# A nanobody against a Geobacillus Asp23 family protein

The target is an Asp23 family protein from Geobacillus, possibly a single domain of it.

Target sequence: MNTFRYRKRSAVEATLLTIVMMCVRGQTEVALDDCEVFITVAQGGRCRVTVKMSIRYGAPVMEVCRQLQQHIAEEIAAMTPYVAEAVDIVVKRLVMPEKNA

Starting nanobody: QVQLQESGGGLVQAGGSLRLSCAASGRTLSTIADGWFRQAPGKEREFVATISRSTGRTYYTDSVKGRFTISRDNAKNTVYLQMNSLKPDDTAVYYCAAVVIIGFTPLSLRTERYWGQGTQVTVSS

Structure prediction before any mutation:
Amino acid sequence: MNTFRYRKRSAVEATLLTIVMMCVRGQTEVALDDCEVFITVAQGGRCRVTVKMSIRYGAPVMEVCRQLQQHIAEEIAAMTPYVAEAVDIVVKRLVMPEKNA
Amino acid sequence: QVQLQESGGGLVQAGGSLRLSCAASGRTLSTIADGWFRQAPGKEREFVATISRSTGRTYYTDSVKGRFTISRDNAKNTVYLQMNSLKPDDTAVYYCAAVVIIGFTPLSLRTERYWGQGTQVTVSS
Repeated sequence: MNTFRYRKRSAVEATLLTIVMMCVRGQTEVALDDCEVFITVAQGGRCRVTVKMSIRYGAPVMEVCRQLQQHIAEEIAAMTPYVAEAVDIVVKRLVMPEKNA
Repeated sequence: QVQLQESGGGLVQAGGSLRLSCAASGRTLSTIADGWFRQAPGKEREFVATISRSTGRTYYTDSVKGRFTISRDNAKNTVYLQMNSLKPDDTAVYYCAAVVIIGFTPLSLRTERYWGQGTQVTVSS
């Protein structure tokens, strides 16, 4: 029963999602709690990835996105027979860092 | 554009070895991964191996693990597939492939996979 987890996925989609989330978790500037990943798989070992995420206020947004896009594409191509023909990022919002005491 | 040229295919007895080469030319600096696929008669093209351009990490299909080794010589822009302990079931046309970044926009990255022409590998019993 999967009623409290993300939507049911094929084995391929689950593998790709794991790789994408590994890449996202490696980005210190990304807020992980509201990250959403969408994957479309096509014939011929092709996929498309969309990441919706929030980024820490003050971070170099375009550089963070560029690095993450390339990292996702590289890891999919290196760890699977698939190629991410598109990696798109939607920046949801900029989040303020938590206040320190 | 990236152009890929395979070489090293041929006829070999079971238990033998071959080394395939894939020379890349053109816009090679945007390549992020190289790989090998194969297509046996009457079957669909199947994945064999990949290697990451940036890390050198490798990945193999189960049927070739321990027998095949993919490697890359960056100075020569050449990818190799060392095939040992060959079996008749390894008979196929082998294709090299490269995954290349073809575009960047601020929030979108595009890639394509490019293919070589194929080289025949035939393993006799």

Every structure and binding effect described here is predicted by computation, not measured. Residues are numbered sequentially along each chain, without an antibody numbering scheme.

The starting design lies across a target helix and the neighboring strand. The binder's CDR1 and CDR2 face the helix around target E74 to A78, while framework F47 rests on target P81 in the following loop. CDR3 touches the earlier turns of the helix, then runs along target E85 to I89, pairing backbone with backbone.

## P106F

P106F, in CDR3, is predicted to be neutral. Proline and phenylalanine both lie against target M62, and the larger ring finds no additional partner. The starting design is kept.

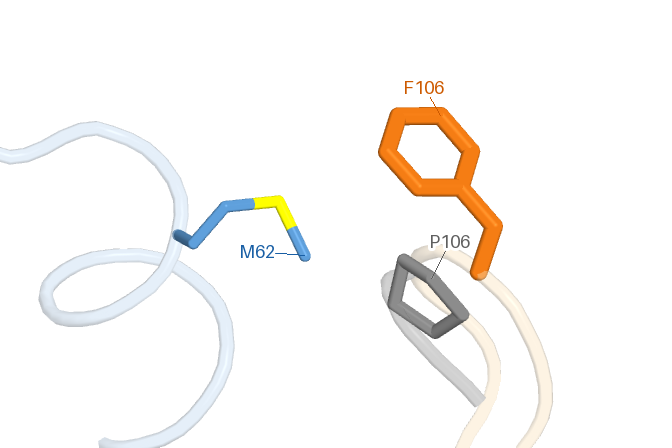
P106F beside target M62, with the old side chain in gray, the new one in orange and target residues in blue. Each close-up shows one of several predicted models, with close polar atoms joined by dashes; only those that persist from model to model count as bonds in the text.

## T50W

The CDR2 mutation T50W is predicted to be strongly deleterious. Threonine hydrogen-bonds to the backbone of target A78, whereas the tryptophan variant cannot be placed reliably on the target. The bulky indole probably does not fit so close to the helix, and it is discarded.

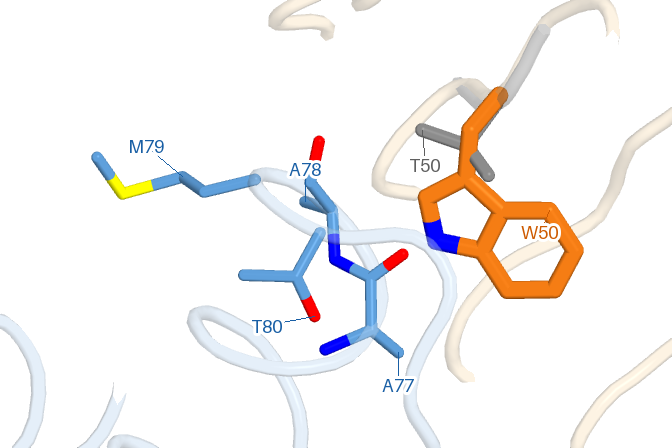
T50W laid onto the earlier design's pose, with target A77, A78, M79 and T80.

## T111K

T111K, in CDR3, is expected to reduce affinity sharply. Threonine hydrogen-bonds to the backbone of target A84 and pairs its main chain with target E85. With lysine, the binding arrangement becomes uncertain, perhaps because a long, flexible side chain cannot replace the short hydroxyl anchor. Threonine stays.

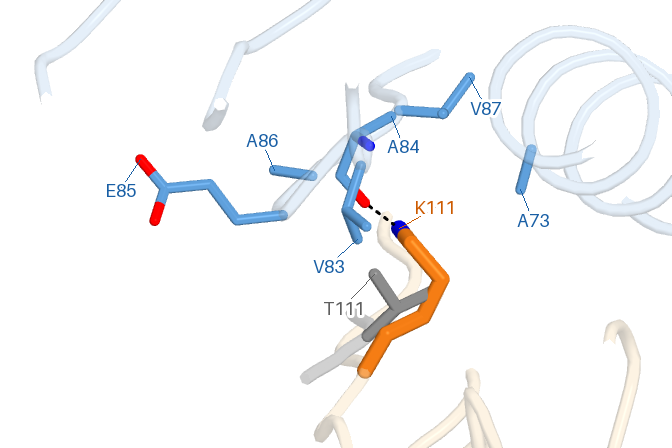
T111K with target A73 and V83 through V87.

## R110G

A deleterious effect is predicted for R110G in CDR3. Arginine lies over target A86 and forms a salt bridge with target D88, despite the nearby positive charge of target R48. Glycine only grazes target E85 and A86. The lost contacts and a looser backbone apparently outweigh any relief from repulsion, so arginine is retained.

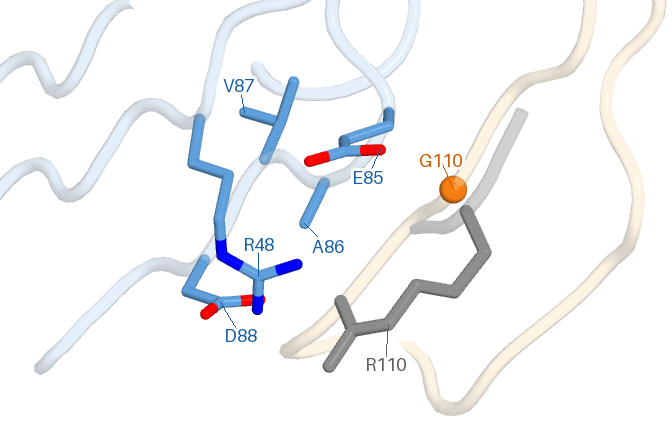
R110G with target R48 and E85 through D88.

## A33V

In CDR1, A33V is expected to enhance affinity. Alanine touches only target A77, but valine reaches E74 and A78 as well. Binder T50 and Y59 also settle against target A78, and binder F37 meets target P81, although Y59 leaves target T80. Two extra methyl groups seem to fill the space above the helix's small alanines. This variant becomes the best design so far.

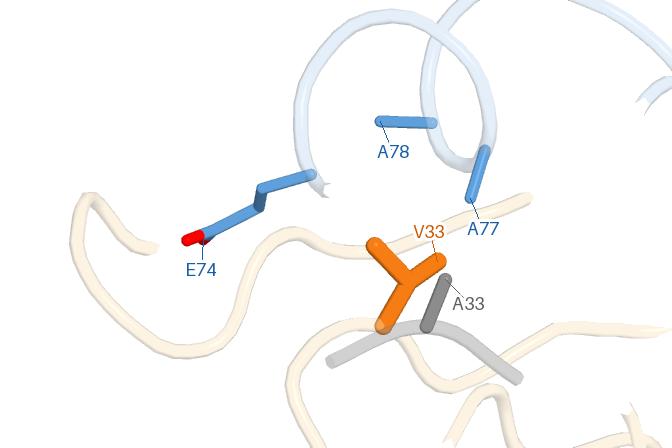
A33V with target E74, A77 and A78.

## T111K on the A33V design

With V33 present, T111K is again predicted to be strongly deleterious. No dependable complex emerges to replace the one in which threonine bonds to target A84 and E85. The change in CDR1 does not compensate, and the mutation is dropped.

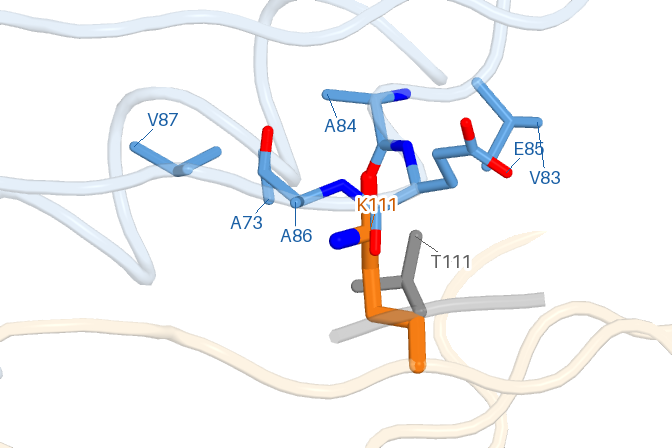
T111K in the A33V design, with target A73 and V83 through V87.

## L109F

The predicted effect of L109F, in CDR3, is neutral. Both residues lie against target Q69 and Q70 and pair with the backbone of target V87. Phenylalanine adds packing with target A73 and V87, but binder I101 loses touch with target Q70, so the changes may cancel. Leucine remains.

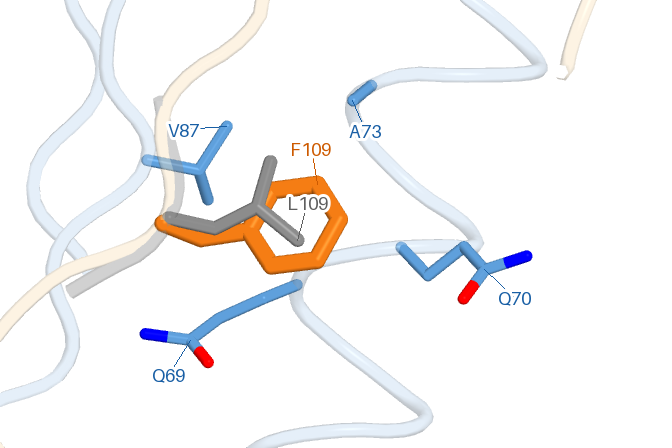
L109F with target Q69, Q70, A73 and V87.

## Y59L

Y59L, in CDR2, is expected to reduce affinity greatly. In the best design so far, tyrosine covers target A78 and M79 and hydrogen-bonds to target E75. Leucine keeps M79 and touches target T80, but loses the other two partners. The site appears to suit the breadth and reach of a phenol ring, and tyrosine is kept.

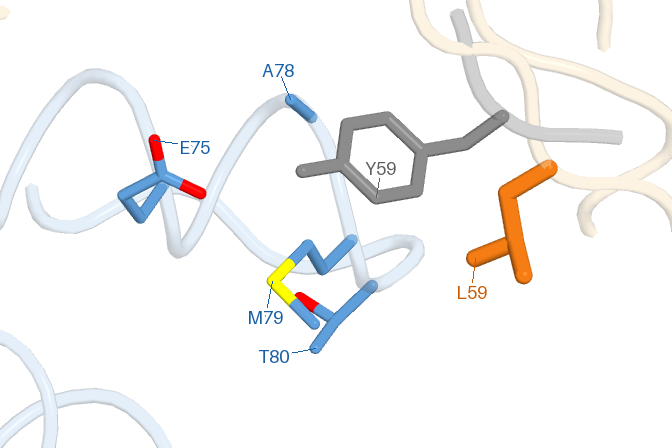
Y59L with target E75, A78, M79 and T80.

## L107G

L107G, in CDR3, is predicted to be beneficial. Glycine gives up leucine's packing against target M62 and C65 while preserving the main-chain hydrogen bonds to target Q69 and I89. Binder R113 also loses contact with target V83. These losses do not explain the gain, though the loop may sit with less strain without leucine. A33V/L107G is now the best design so far.

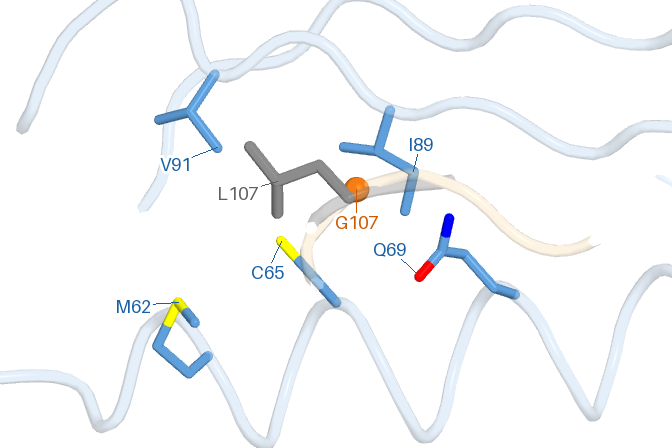
L107G with target M62, C65, Q69, I89 and V91.

## T50S

T50S is predicted to be neutral. Like threonine, serine sits against target A78 and hydrogen-bonds to its backbone, suggesting that the methyl group is dispensable. New contacts from binder I32 to target Q70 and binder Y59 to target E75 bring no net advantage. T50 is retained.

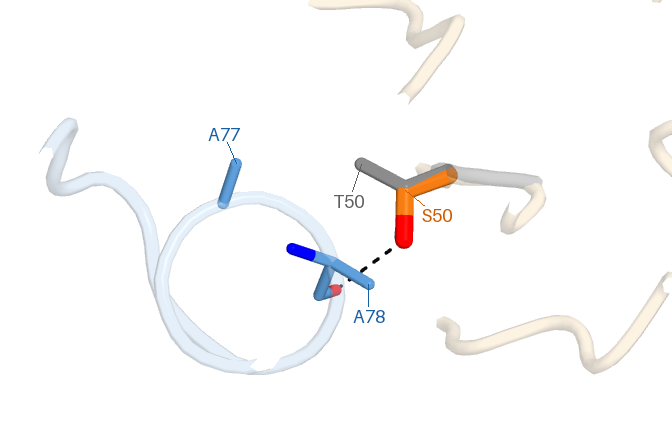
T50S with target A77 and A78.

## V99G

A large reduction in affinity is expected from V99G in CDR3. Valine bridges target A77 and V83, while glycine makes no lasting contact. Binder V33, S52 and R53 also lose interactions with target E74. Gains elsewhere, including a salt bridge from binder R57 to target E75, do not compensate. Valine probably acts as a hydrophobic support for the surrounding loops, and it stays.

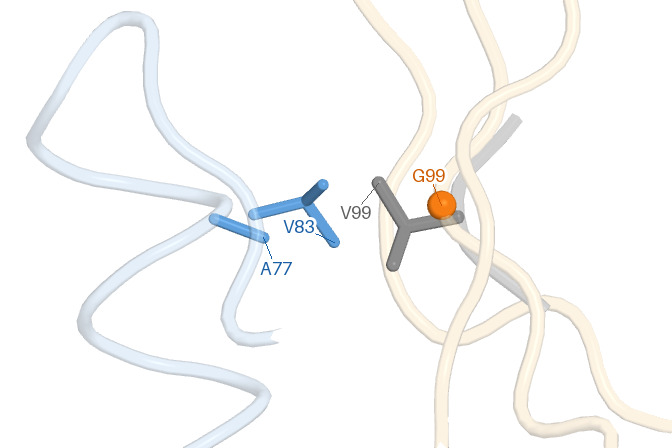
V99G with target A77 and V83.

## P106R

P106R is expected to leave affinity about unchanged. Arginine gives up proline's contact with target M62 and finds no stable partner. The salt bridge from binder R110 to target D88 disappears, while binder I32 and R113 gain packing. Together with P106F, this suggests a permissive position. Proline is kept.

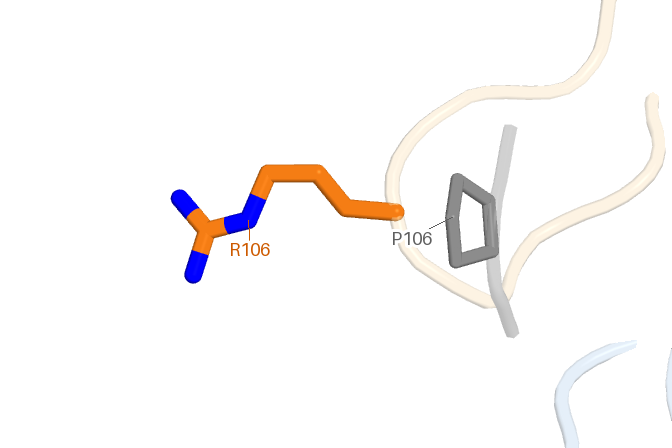
P106R, with the old binder laid onto the new pose and no target residue near enough to be drawn.

## F104Q

The CDR3 mutation F104Q is predicted to be beneficial. Phenylalanine rests on target R66, Q69 and Q70. Glutamine leaves R66 but hydrogen-bonds to both target glutamines and still packs against Q70. The backbone of binder T105 gains a bond to target Q69 too. An amide, able to donate and accept hydrogen bonds, seems well matched to this polar patch. A33V/F104Q/L107G becomes the best design so far.

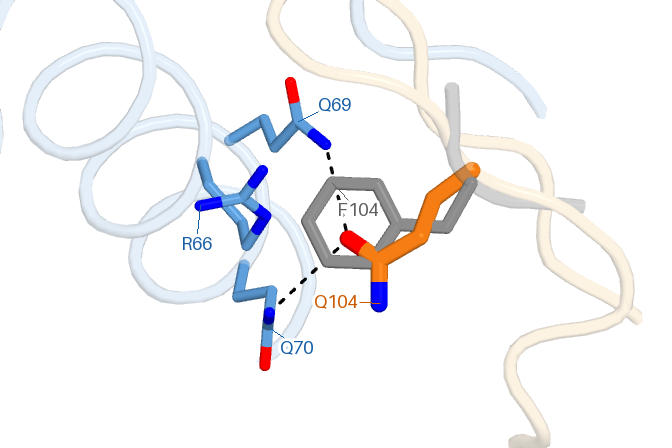
F104Q with target R66, Q69 and Q70.

## G107S

For G107S, the prediction is neutral. Serine keeps the backbone pairing with target I89 but loses glycine's bond to target Q69. A small side chain thus appears tolerable here, without offering an advantage, and glycine remains.

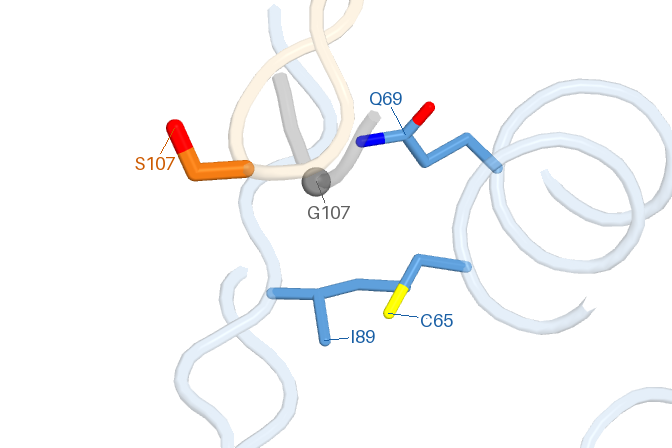
G107S with target C65, Q69 and I89.

## T50I

T50I is predicted to be strongly deleterious. Isoleucine still touches target A78 but has no hydroxyl to bond with its backbone. Binder V33, F47 and R53 lose contacts with target A78, P81 and E74, respectively. Taken with the serine and tryptophan variants, this points to a need for a small hydroxyl-bearing residue. Threonine stays.

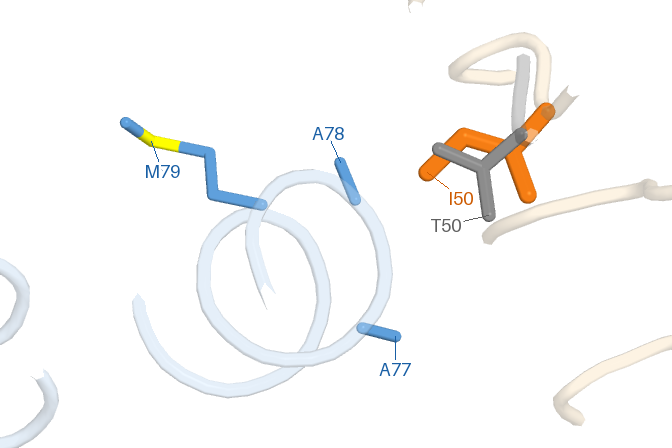
T50I with target A77, A78 and M79.

## Q104W

Q104W is expected to reduce affinity. Tryptophan lies against target R66 and Q70 and hydrogen-bonds to target Q69, but lacks glutamine's bond to Q70. Binder I101 loses its contact with target Q70, and binder T105 its bond to target Q69. As with phenylalanine, aromatic surface seems a poor substitute for the amide's network, so glutamine is kept.

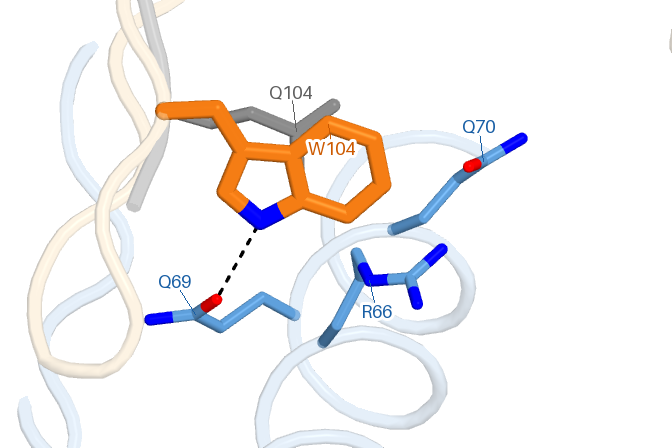
Q104W with target R66, Q69 and Q70.

## What this target wants from a binder

The best design overall is A33V/F104Q/L107G. It is predicted to bind far better than the starting nanobody, with a confidently modelled interface.

Final sequence: QVQLQESGGGLVQAGGSLRLSCAASGRTLSTIVDGWFRQAPGKEREFVATISRSTGRTYYTDSVKGRFTISRDNAKNTVYLQMNSLKPDDTAVYYCAAVVIIGQTPGSLRTERYWGQGTQVTVSS

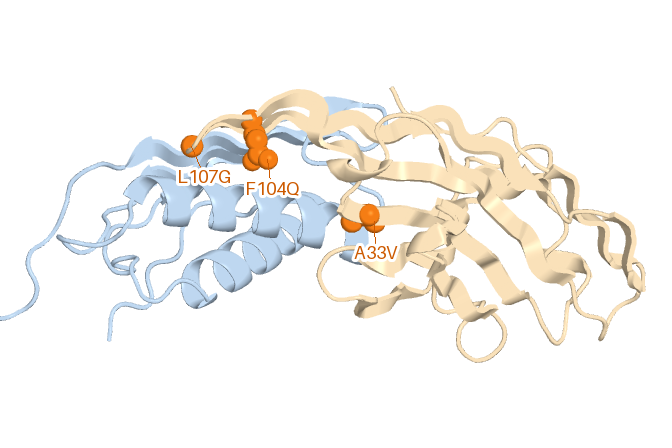
The final complex, with the target in pale blue, the binder in pale orange and the side chains at mutated positions as orange spheres.

Around target A77, A78, M79 and V83, the predictions favor close hydrophobic packing, supplied by valines at binder positions 33 and 99 and tyrosine at 59. Binder position 50 calls for threonine or serine to bond with the backbone of target A78. The polar patch at target Q69 and Q70 favors glutamine at binder position 104.

Along the target strand, the predictions favor preserving CDR3's backbone pairing, with glycine or serine at binder position 107, arginine at 110 beside target D88, and threonine at 111 beside target A84. Binder position 106 tolerates varied side chains, and 109 accepts leucine or phenylalanine.

The binder residues to avoid, on these predictions, are tryptophan or isoleucine at 50, leucine at 59 or 107, glycine at 99 or 110, phenylalanine or tryptophan at 104, and lysine at 111.